The target is a methylated-DNA-[protein]-cysteine S-methyltransferase DNA-binding domain-containing protein from Chloroflexota, possibly one domain of the full protein.

Target sequence: MPRTRLHPEFVAAVYTVVRAVPPGRVTTYGRVAALIPPPPSVDVRGYEQVKARWVGYAMADCPEDVPWQRVVNAAGRISPRPDEGPDLQRLLLLEEGVVFDKADRIDLARFGWEPDPGWHAANPGFLAPADGTDGQAVRDGRSR

Starting binder, a nanobody (both chains are numbered sequentially from their first residue): EVQLVESGGGLVQAGGSLRLSCVASGIITDLNRMAWYRQPPGNERDWVATIYGSIKVYADSVKGRFTVSRDNAKNTLYLQMNSLEPEDTATYYCWDRSRKIWGQGTLVTVSS

All structures and binding outcomes here come from computer modelling, with a model's scoring of the interface standing in for any laboratory measurement.

### Variant 1: Arg33 and Lys100

When valine in place of Arg33 and serine in place of Lys100 are introduced into the working design, which is still the starting binder, binding to the target is predicted to decline sharply. Neither mutation is kept. Arg33, in CDR1, lies against the target's Trp68 and forms a salt bridge with its Glu84. Lys100, in CDR3, forms another with the target's Asp61. The model finds no reliable placement for the variant, so there are no new contacts to read. Both mutations remove a positive charge that faces an acidic residue, which probably hurts, though the pair can't be separated.

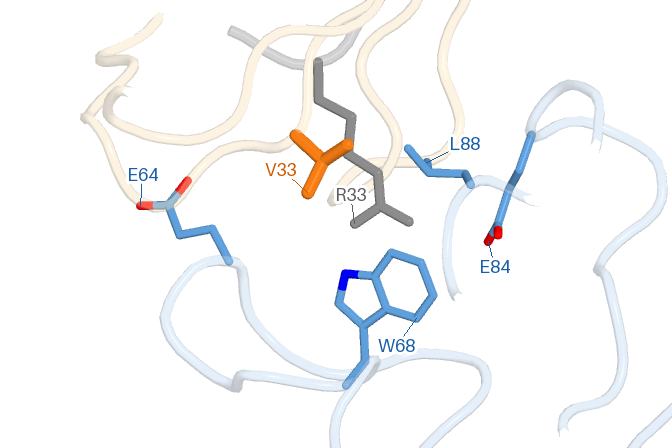
Close-up of valine in place of Arg33, with the old side chain in gray, the new one in orange and target residues Glu64, Trp68, Glu84 and Leu88 in blue. Each close-up shows one of several predicted models, with close polar atoms joined by dashes; only those that persist from model to model count as bonds in the text.

### Variant 2: Arg33 and Ile55

It is aspartate in place of Arg33, together with phenylalanine in place of Ile55, that is being evaluated, and the resulting binder is predicted to be a far looser binder of the target than the working design, which stays as it was. Arg33 starts with its Trp68 packing and Glu84 salt bridge. Ile55, in CDR2, sits against the target's Leu91, Leu92 and Glu95. The modelled complex is too uncertain to show what replaces those contacts. Aspartate puts a negative charge where Arg33 met Glu84, a likely source of repulsion; the share due to the bulkier phenylalanine is unknown.

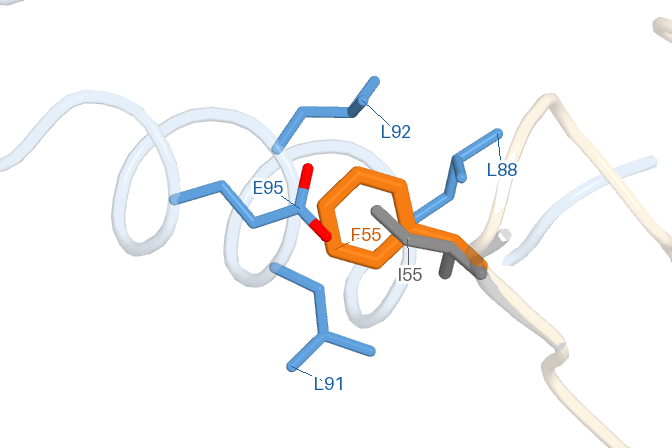
Close-up of phenylalanine in place of Ile55, laid onto the earlier design's pose, with target residues Leu88, Leu91, Leu92 and Glu95.

### Variant 3: Tyr52 and Arg97

Arginine in place of Tyr52 and phenylalanine in place of Arg97, when compared with the working design, produce much looser binding by prediction. The working design is unchanged. Tyr52, in CDR2, packs against the target's Trp68, Leu88 and Leu92. Arg97, in CDR3, hydrogen-bonds to the backbone of Ala60 and forms a salt bridge with Asp83. The variant's pose can't be trusted, so its contacts are unknown. The two mutations effectively put charge where the target is greasy and grease where it is charged, which is probably a poor match.

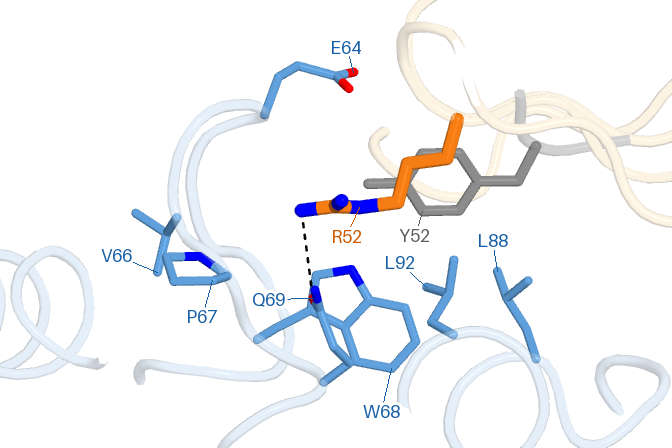
Close-up of arginine in place of Tyr52, with target residues Glu64, Val66, Pro67, Trp68, Gln69, Leu88 and Leu92.

### Variant 4: Tyr52 and Arg97

When leucine in place of Tyr52 and phenylalanine in place of Arg97 are introduced into the working design, binding to the target is again predicted to fall steeply, and neither is carried forward. Leucine is hydrophobic, so it might seem at home beside Trp68, Leu88 and Leu92, but it lacks tyrosine's aromatic ring. At position 97, phenylalanine can't replace the salt bridge to Asp83. That lost charge may be the common problem in this variant and the previous one, but no single mutation has been isolated, and the model offers no dependable pose to check.

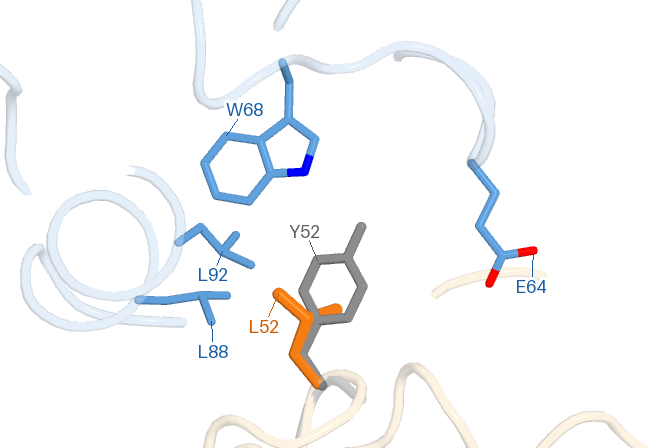
Close-up of leucine in place of Tyr52, laid onto the earlier design's pose, with target residues Glu64, Trp68, Leu88 and Leu92.

### Variant 5: Arg33 and Thr50

It is tyrosine in place of Arg33, with arginine in place of Thr50, that is being evaluated, and the resulting binder is predicted to be a much looser binder of the target than the working design, which remains in place. Tyrosine could still offer a ring to Trp68, but not a positive charge to Glu84. Thr50, in CDR2, has only slight contact with the target's Asp83, Glu84 and Leu88. An arginine there adds a charge near acidic residues, yet the prediction is poor. Its much greater size may be a problem, but without a settled pose the contacts don't explain the result.

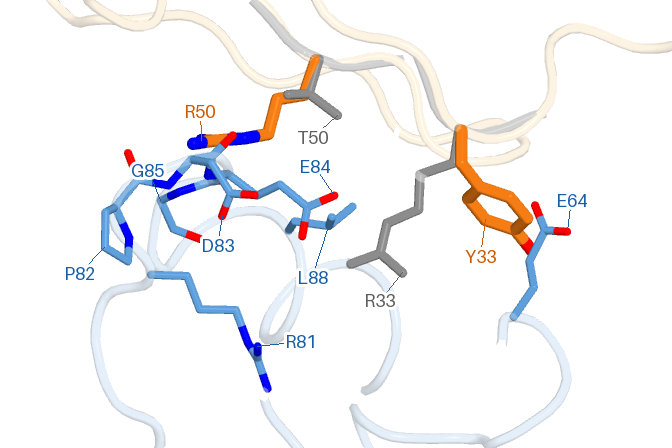
Close-up of tyrosine in place of Arg33 and arginine in place of Thr50, laid onto the earlier design's pose, with target residues Glu64, Arg81, Pro82, Asp83, Glu84, Gly85 and Leu88.

### Variant 6: Asn32 and Arg97

Alanine in place of Asn32 and lysine in place of Arg97, when compared with the working design, produce roughly equivalent binding by prediction. With no gain, the working design stays as it was. Asn32, in CDR1, only grazes the target's Glu64, and alanine does the same. Lysine at 97 loses arginine's hydrogen bond to the Ala60 backbone and its salt bridge with Asp83, keeping light contact with Ala60, Asp83 and Glu84. Lysine does preserve the positive charge beside this acidic patch, which may be why the change is tolerated.

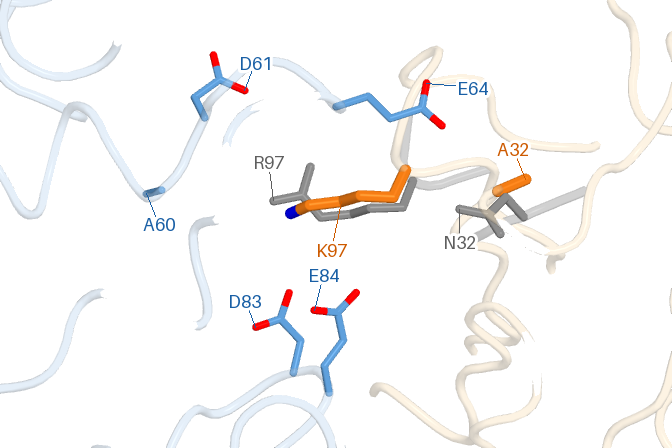
Close-up of lysine in place of Arg97 and alanine in place of Asn32, with target residues Ala60, Asp61, Glu64, Asp83 and Glu84.

### Variant 7: Arg33 and Tyr52

When isoleucine in place of Arg33 and serine in place of Tyr52 are introduced into the working design, binding to the target is predicted to drop dramatically. Both mutations are left behind. Isoleucine has no charge to pair with the target's Glu84, and serine is far too small to cover what Tyr52 covers on Trp68, Leu88 and Leu92. Losing both the charge and the aromatic surface is a plausible reason for the decline, but the model gives no firm complex from which to divide the blame.

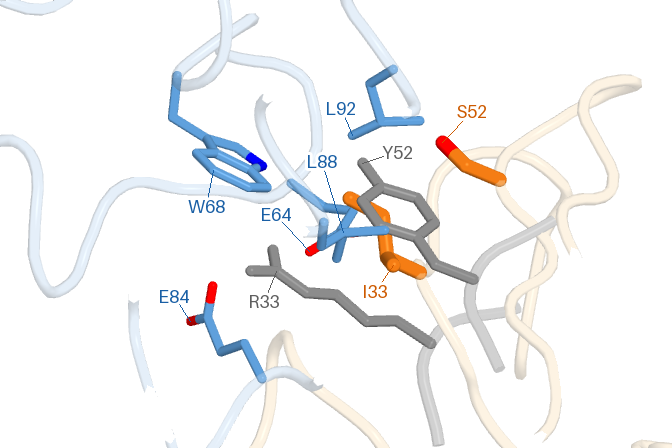
Close-up of isoleucine in place of Arg33 and serine in place of Tyr52, with target residues Glu64, Trp68, Glu84, Leu88 and Leu92.

### Variant 8: Val57 and Ser98

It is threonine in place of Val57, with phenylalanine in place of Ser98, that is being evaluated, and the resulting binder is predicted to be a tighter binder of the target than the working design. Both mutations are carried forward. Val57, in CDR2, packs on the target's Asp87 and Leu88; threonine makes only faint contact with Leu91. Ser98, in CDR3, hydrogen-bonds to Glu64, while phenylalanine packs across Pro63, Glu64 and Trp68. The visible gain is at position 98, where a larger aromatic surface probably helps, but the pair was tested together.

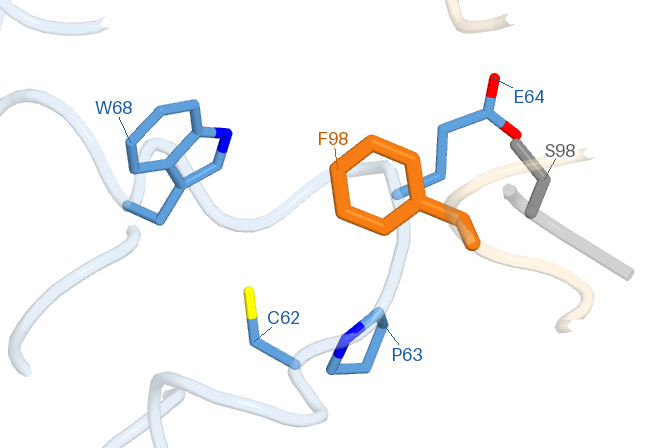
Close-up of phenylalanine in place of Ser98, with target residues Cys62, Pro63, Glu64 and Trp68.

### Variant 9: Asp30 and Arg97

Asparagine in place of Asp30 and lysine in place of Arg97, when compared with the working design, produce tighter binding by prediction, and both join the working design. Asp30, in CDR1, holds its negative charge near the target's Glu64; asparagine makes light contact there without that charge. Arg97 now packs on Trp68 and Glu84 and pairs with Glu84, but sits near the target's Arg81. Lysine instead pairs with Asp83 and packs on Glu84. Elsewhere, Thr50 gains a hydrogen bond to the Glu84 backbone and packing on Leu88, while Phe98 loses its packing on Trp68. Relief of like-charge repulsion is a reasonable explanation, though the two mutations share the credit.

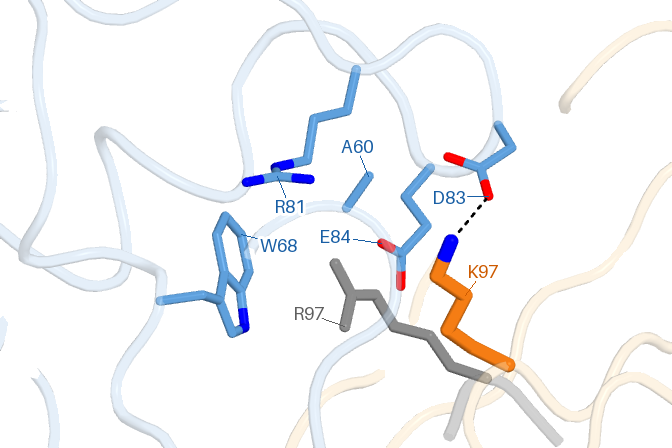
Close-up of lysine in place of Arg97, with target residues Ala60, Trp68, Arg81, Asp83 and Glu84.

### Variant 10: Thr57 and Phe98

When glutamate in place of Thr57 and tyrosine in place of Phe98 are introduced into the working design, binding to the target is predicted to decline. The working design keeps Thr57 and Phe98. Glutamate gains packing on the target's Gly85 and Asp87 and hydrogen bonds to the backbone of Asp87 and Leu88, but brings its negative charge close to Asp87. Tyrosine packs on Glu64 just as phenylalanine did. Meanwhile Thr50 loses its packing on Leu88, and Lys97 swaps its salt bridge from Asp83 to Glu84. The new repulsion at 57 may outweigh the added contacts, but that remains an inference.

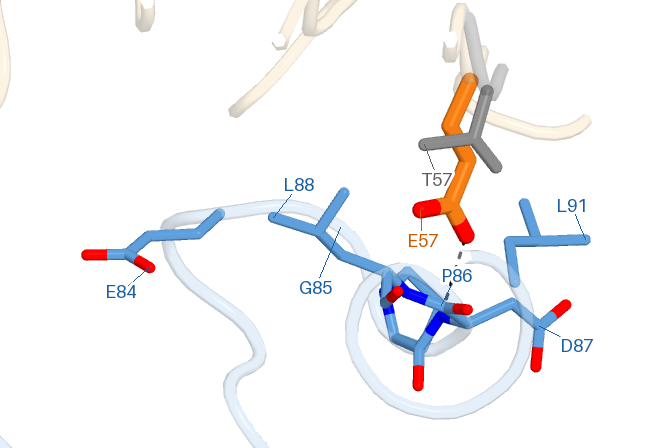
Close-up of glutamate in place of Thr57, with target residues Glu84, Gly85, Pro86, Asp87, Leu88 and Leu91.

### Variant 11: Arg33 and Phe98

It is aspartate in place of Arg33, with leucine in place of Phe98, that is being evaluated, and the resulting binder is predicted to be a far looser binder of the target than the working design, which carries on unchanged. Arg33 still packs on Trp68 and pairs with Glu84, despite having the target's Arg81 nearby. Phe98 packs on Glu64. No trustworthy arrangement emerges for either replacement. Reversing the charge opposite Glu84 is probably costly; whether leucine also does harm can't be told from this pair.

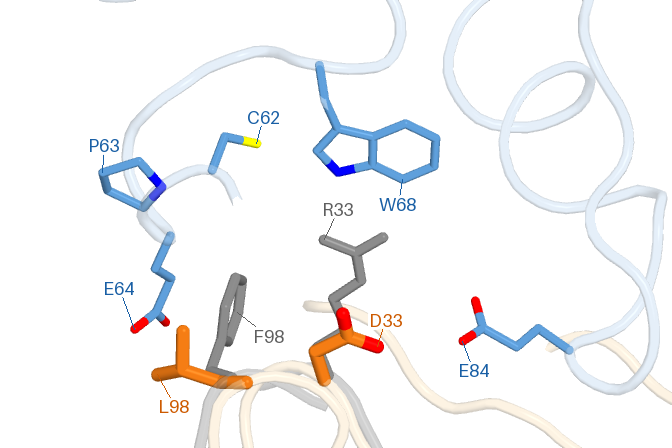
Close-up of aspartate in place of Arg33 and leucine in place of Phe98, with target residues Cys62, Pro63, Glu64, Trp68 and Glu84.

### Variant 12: Thr50 and Phe98

Lysine in place of Thr50 and tyrosine in place of Phe98, when compared with the working design, produce much looser binding by prediction, so neither is kept. Thr50 now hydrogen-bonds to the Glu84 backbone and packs on Leu88, a compact role that a long, charged lysine may not fill. Tyrosine at 98 also appeared in variant 10, where the predicted loss was smaller, but its partner there was different. That points suspicion at lysine without proving it, and the modelled pose is too unsure to help.

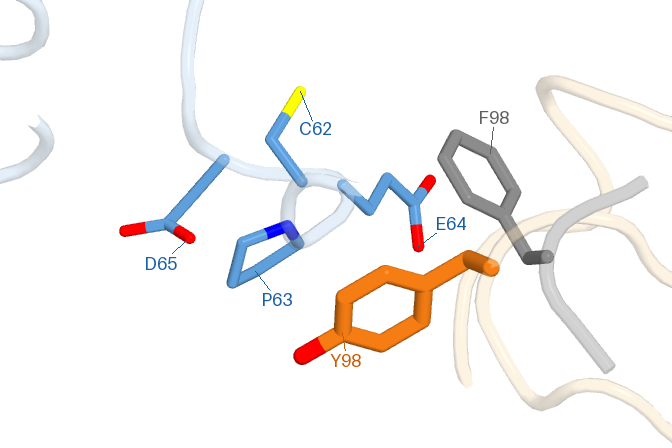
Close-up of tyrosine in place of Phe98, with target residues Cys62, Pro63, Glu64 and Asp65.

### Variant 13: Thr50 and Ser54

When glycine in place of Thr50 and aspartate in place of Ser54 are introduced into the working design, binding to the target is predicted to plunge, and the working design stays put. Thr50's hydrogen bond to the Glu84 backbone and packing on Leu88 disappear, as does the hydrogen bond from Ser54, also in CDR2, to the target's Glu95. Neither new residue makes a lasting contact. Trp47, in the framework, trades packing on Pro86 for Asp83, and Thr57 picks up packing on Leu88. Glycine has no side chain to offer, and aspartate is likely repelled by Glu95.

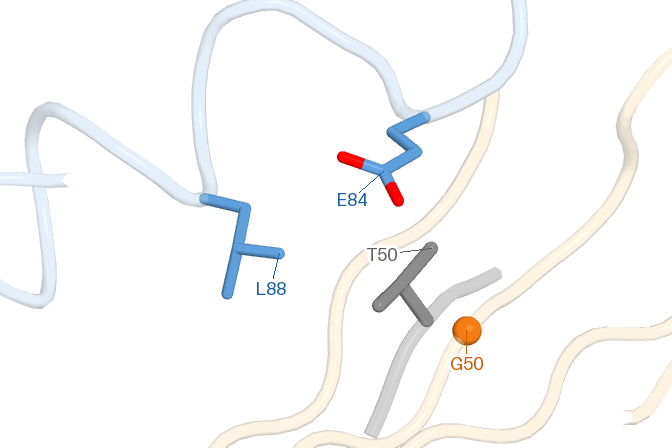
Close-up of glycine in place of Thr50, with target residues Glu84 and Leu88.

### Variant 14: Ile55 and Lys56

It is valine in place of Ile55, with threonine in place of Lys56, that is being evaluated, and the resulting binder is predicted to be a tighter binder of the target than the working design. Both mutations are carried forward. Ile55 packs on the target's Leu91 and Glu95; the slightly smaller valine stays hydrophobic and packs on Leu91, Leu92 and Glu95. At position 56, in CDR2, lysine and threonine alike only brush Leu91. The extra packing on Leu92 may contribute, but the contacts don't show how much either mutation matters.

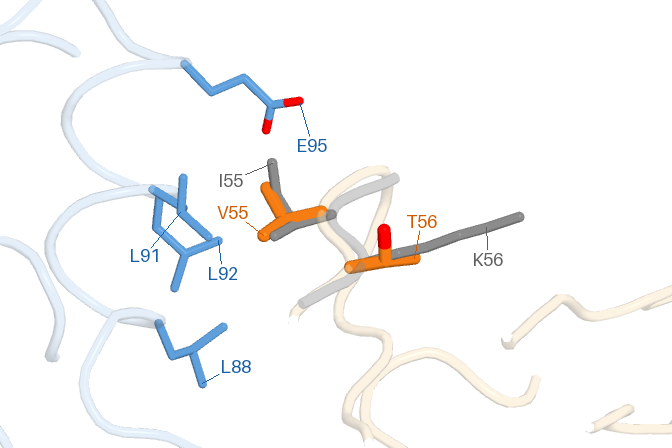
Close-up of valine in place of Ile55 and threonine in place of Lys56, with target residues Leu88, Leu91, Leu92 and Glu95.

### Variant 15: Arg33 and Ser54

Asparagine in place of Arg33 and tyrosine in place of Ser54, when compared with the working design, produce far looser binding by prediction. Neither enters the working design. Asparagine is polar but uncharged, so it can't restore the salt bridge to the target's Glu84. Tyrosine is much larger than the serine that hydrogen-bonds to Glu95. The lost charge probably matters, while the effect of the added bulk is unclear, since the model doesn't commit to a pose.

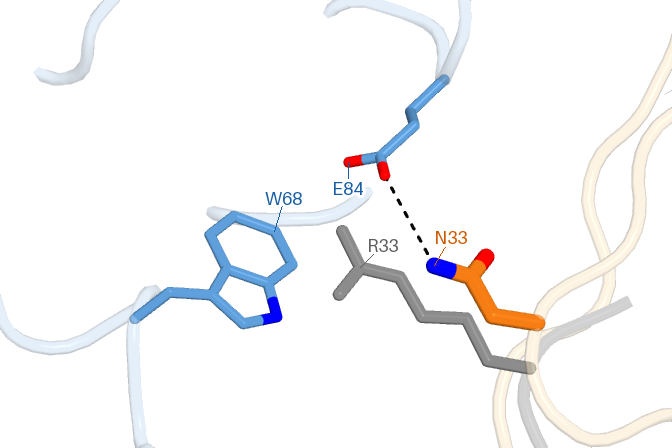
Close-up of asparagine in place of Arg33, with target residues Trp68 and Glu84.

### Variant 16: Val55 and Lys97

When tryptophan in place of Val55 and phenylalanine in place of Lys97 are introduced into the working design, binding to the target is predicted to collapse, and both positions stay as they were. Val55 fits against Leu91, Leu92 and Glu95, and tryptophan is far bulkier. Lys97 packs on Glu84, and phenylalanine gives up its positive charge in an acidic neighborhood. Either change could plausibly hurt, but there is no reliable complex to show which one does.

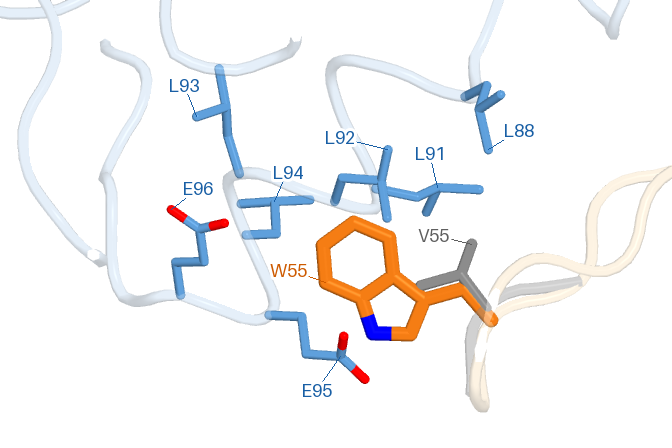
Close-up of tryptophan in place of Val55, laid onto the earlier design's pose, with target residues Leu88, Leu91, Leu92, Leu93, Leu94, Glu95 and Glu96.

### Variant 17: Asn32 and Ser54

It is valine in place of Asn32, with leucine in place of Ser54, that is being evaluated, and the resulting binder is predicted to be a much looser binder of the target than the working design, which is retained. Asn32's light touch on Glu64 vanishes with valine. Leucine still packs on Glu95 but can't replace serine's hydrogen bond, and Trp47 loses its packing on Pro86. Swapping a polar side chain for a greasy one beside Glu95 is probably unfavorable, though these contact changes look modest for so large a predicted loss.

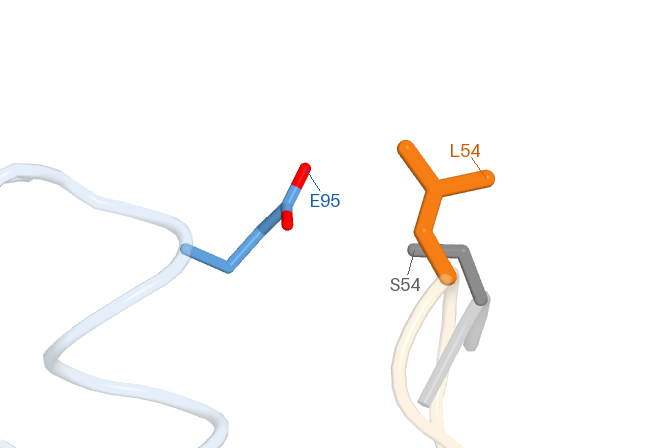
Close-up of leucine in place of Ser54, with target residue Glu95.

### Variant 18: Thr50 and Ser54

Leucine in place of Thr50 and isoleucine in place of Ser54, when compared with the working design, produce far looser binding by prediction, and the working design is left alone. Thr50 hydrogen-bonds to the Glu84 backbone and packs on Glu84 and Leu88; Ser54 hydrogen-bonds to Glu95. Leucine and isoleucine can offer packing but no side-chain hydrogen bond, so the loss of polarity at both places is a likely cause. The variant's own contacts can't be read with any confidence.

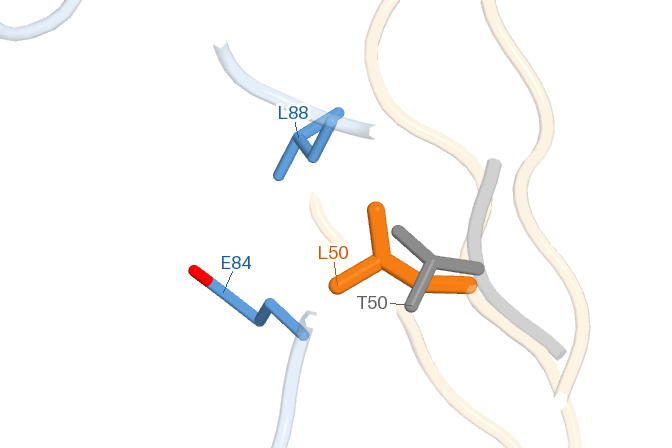
Close-up of leucine in place of Thr50, with target residues Glu84 and Leu88.

### The best design

The best design overall is the working design from variant 14, carrying Asn30, Val55, Thr56, Thr57, Lys97 and Phe98. It is predicted to bind much more tightly than the starting binder, with moderate confidence in its modelled interface.

Final binder sequence: EVQLVESGGGLVQAGGSLRLSCVASGIITNLNRMAWYRQPPGNERDWVATIYGSVTTYADSVKGRFTVSRDNAKNTLYLQMNSLEPEDTATYYCWDKFRKIWGQGTLVTVSS

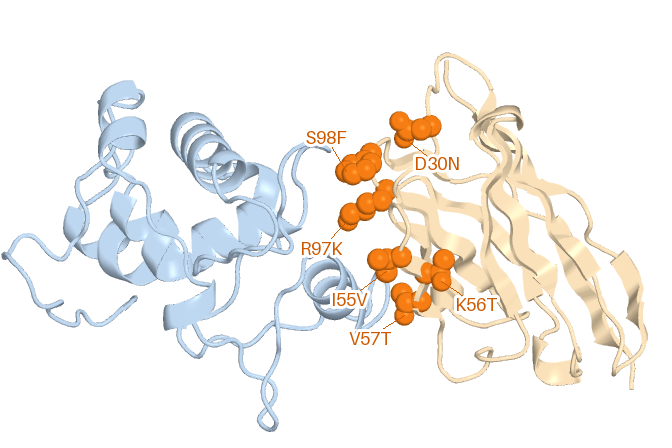
The whole final complex, with the target in pale blue, the binder in pale orange and the side chains that differ from the start shown as orange spheres.

### What this target wants from a binder

The predictions favor a binder that matches an acidic surface broken up by greasy patches. Position 33 wants arginine, which packs on the target's Trp68 and pairs with Glu84: valine, aspartate, tyrosine, isoleucine and asparagine all come out far worse, though always alongside another mutation. Position 97 wants a positive charge near Asp83 and Glu84. Lysine is tolerated or sits in an improved pair, while phenylalanine appears only in much weaker ones. Lys100, facing Asp61, is probably worth keeping too, on the evidence of one paired test.

Tyr52 should stay aromatic against Trp68, Leu88 and Leu92, since arginine, leucine and serine all appear in poor variants. Position 55 favors a compact hydrophobic residue, with valine in an improved pair and phenylalanine and tryptophan in much weaker ones. Phenylalanine suits position 98 near Glu64, while tyrosine and leucine there remain unresolved because of their partners.

Small polar residues look best at 50 and 54, where Thr50 reaches the Glu84 backbone and Ser54 reaches Glu95. Every replacement tried at either position belongs to a much weaker variant, although some of those variants change both at once.

What to avoid, then, is added negative charge near Glu64, Glu84, Asp87 or Glu95, bulk at position 55, and the loss of the arginine at 33. Since every mutation was tested in a pair, these are well-supported leanings of the model at best, and single mutations would be the natural way to test them.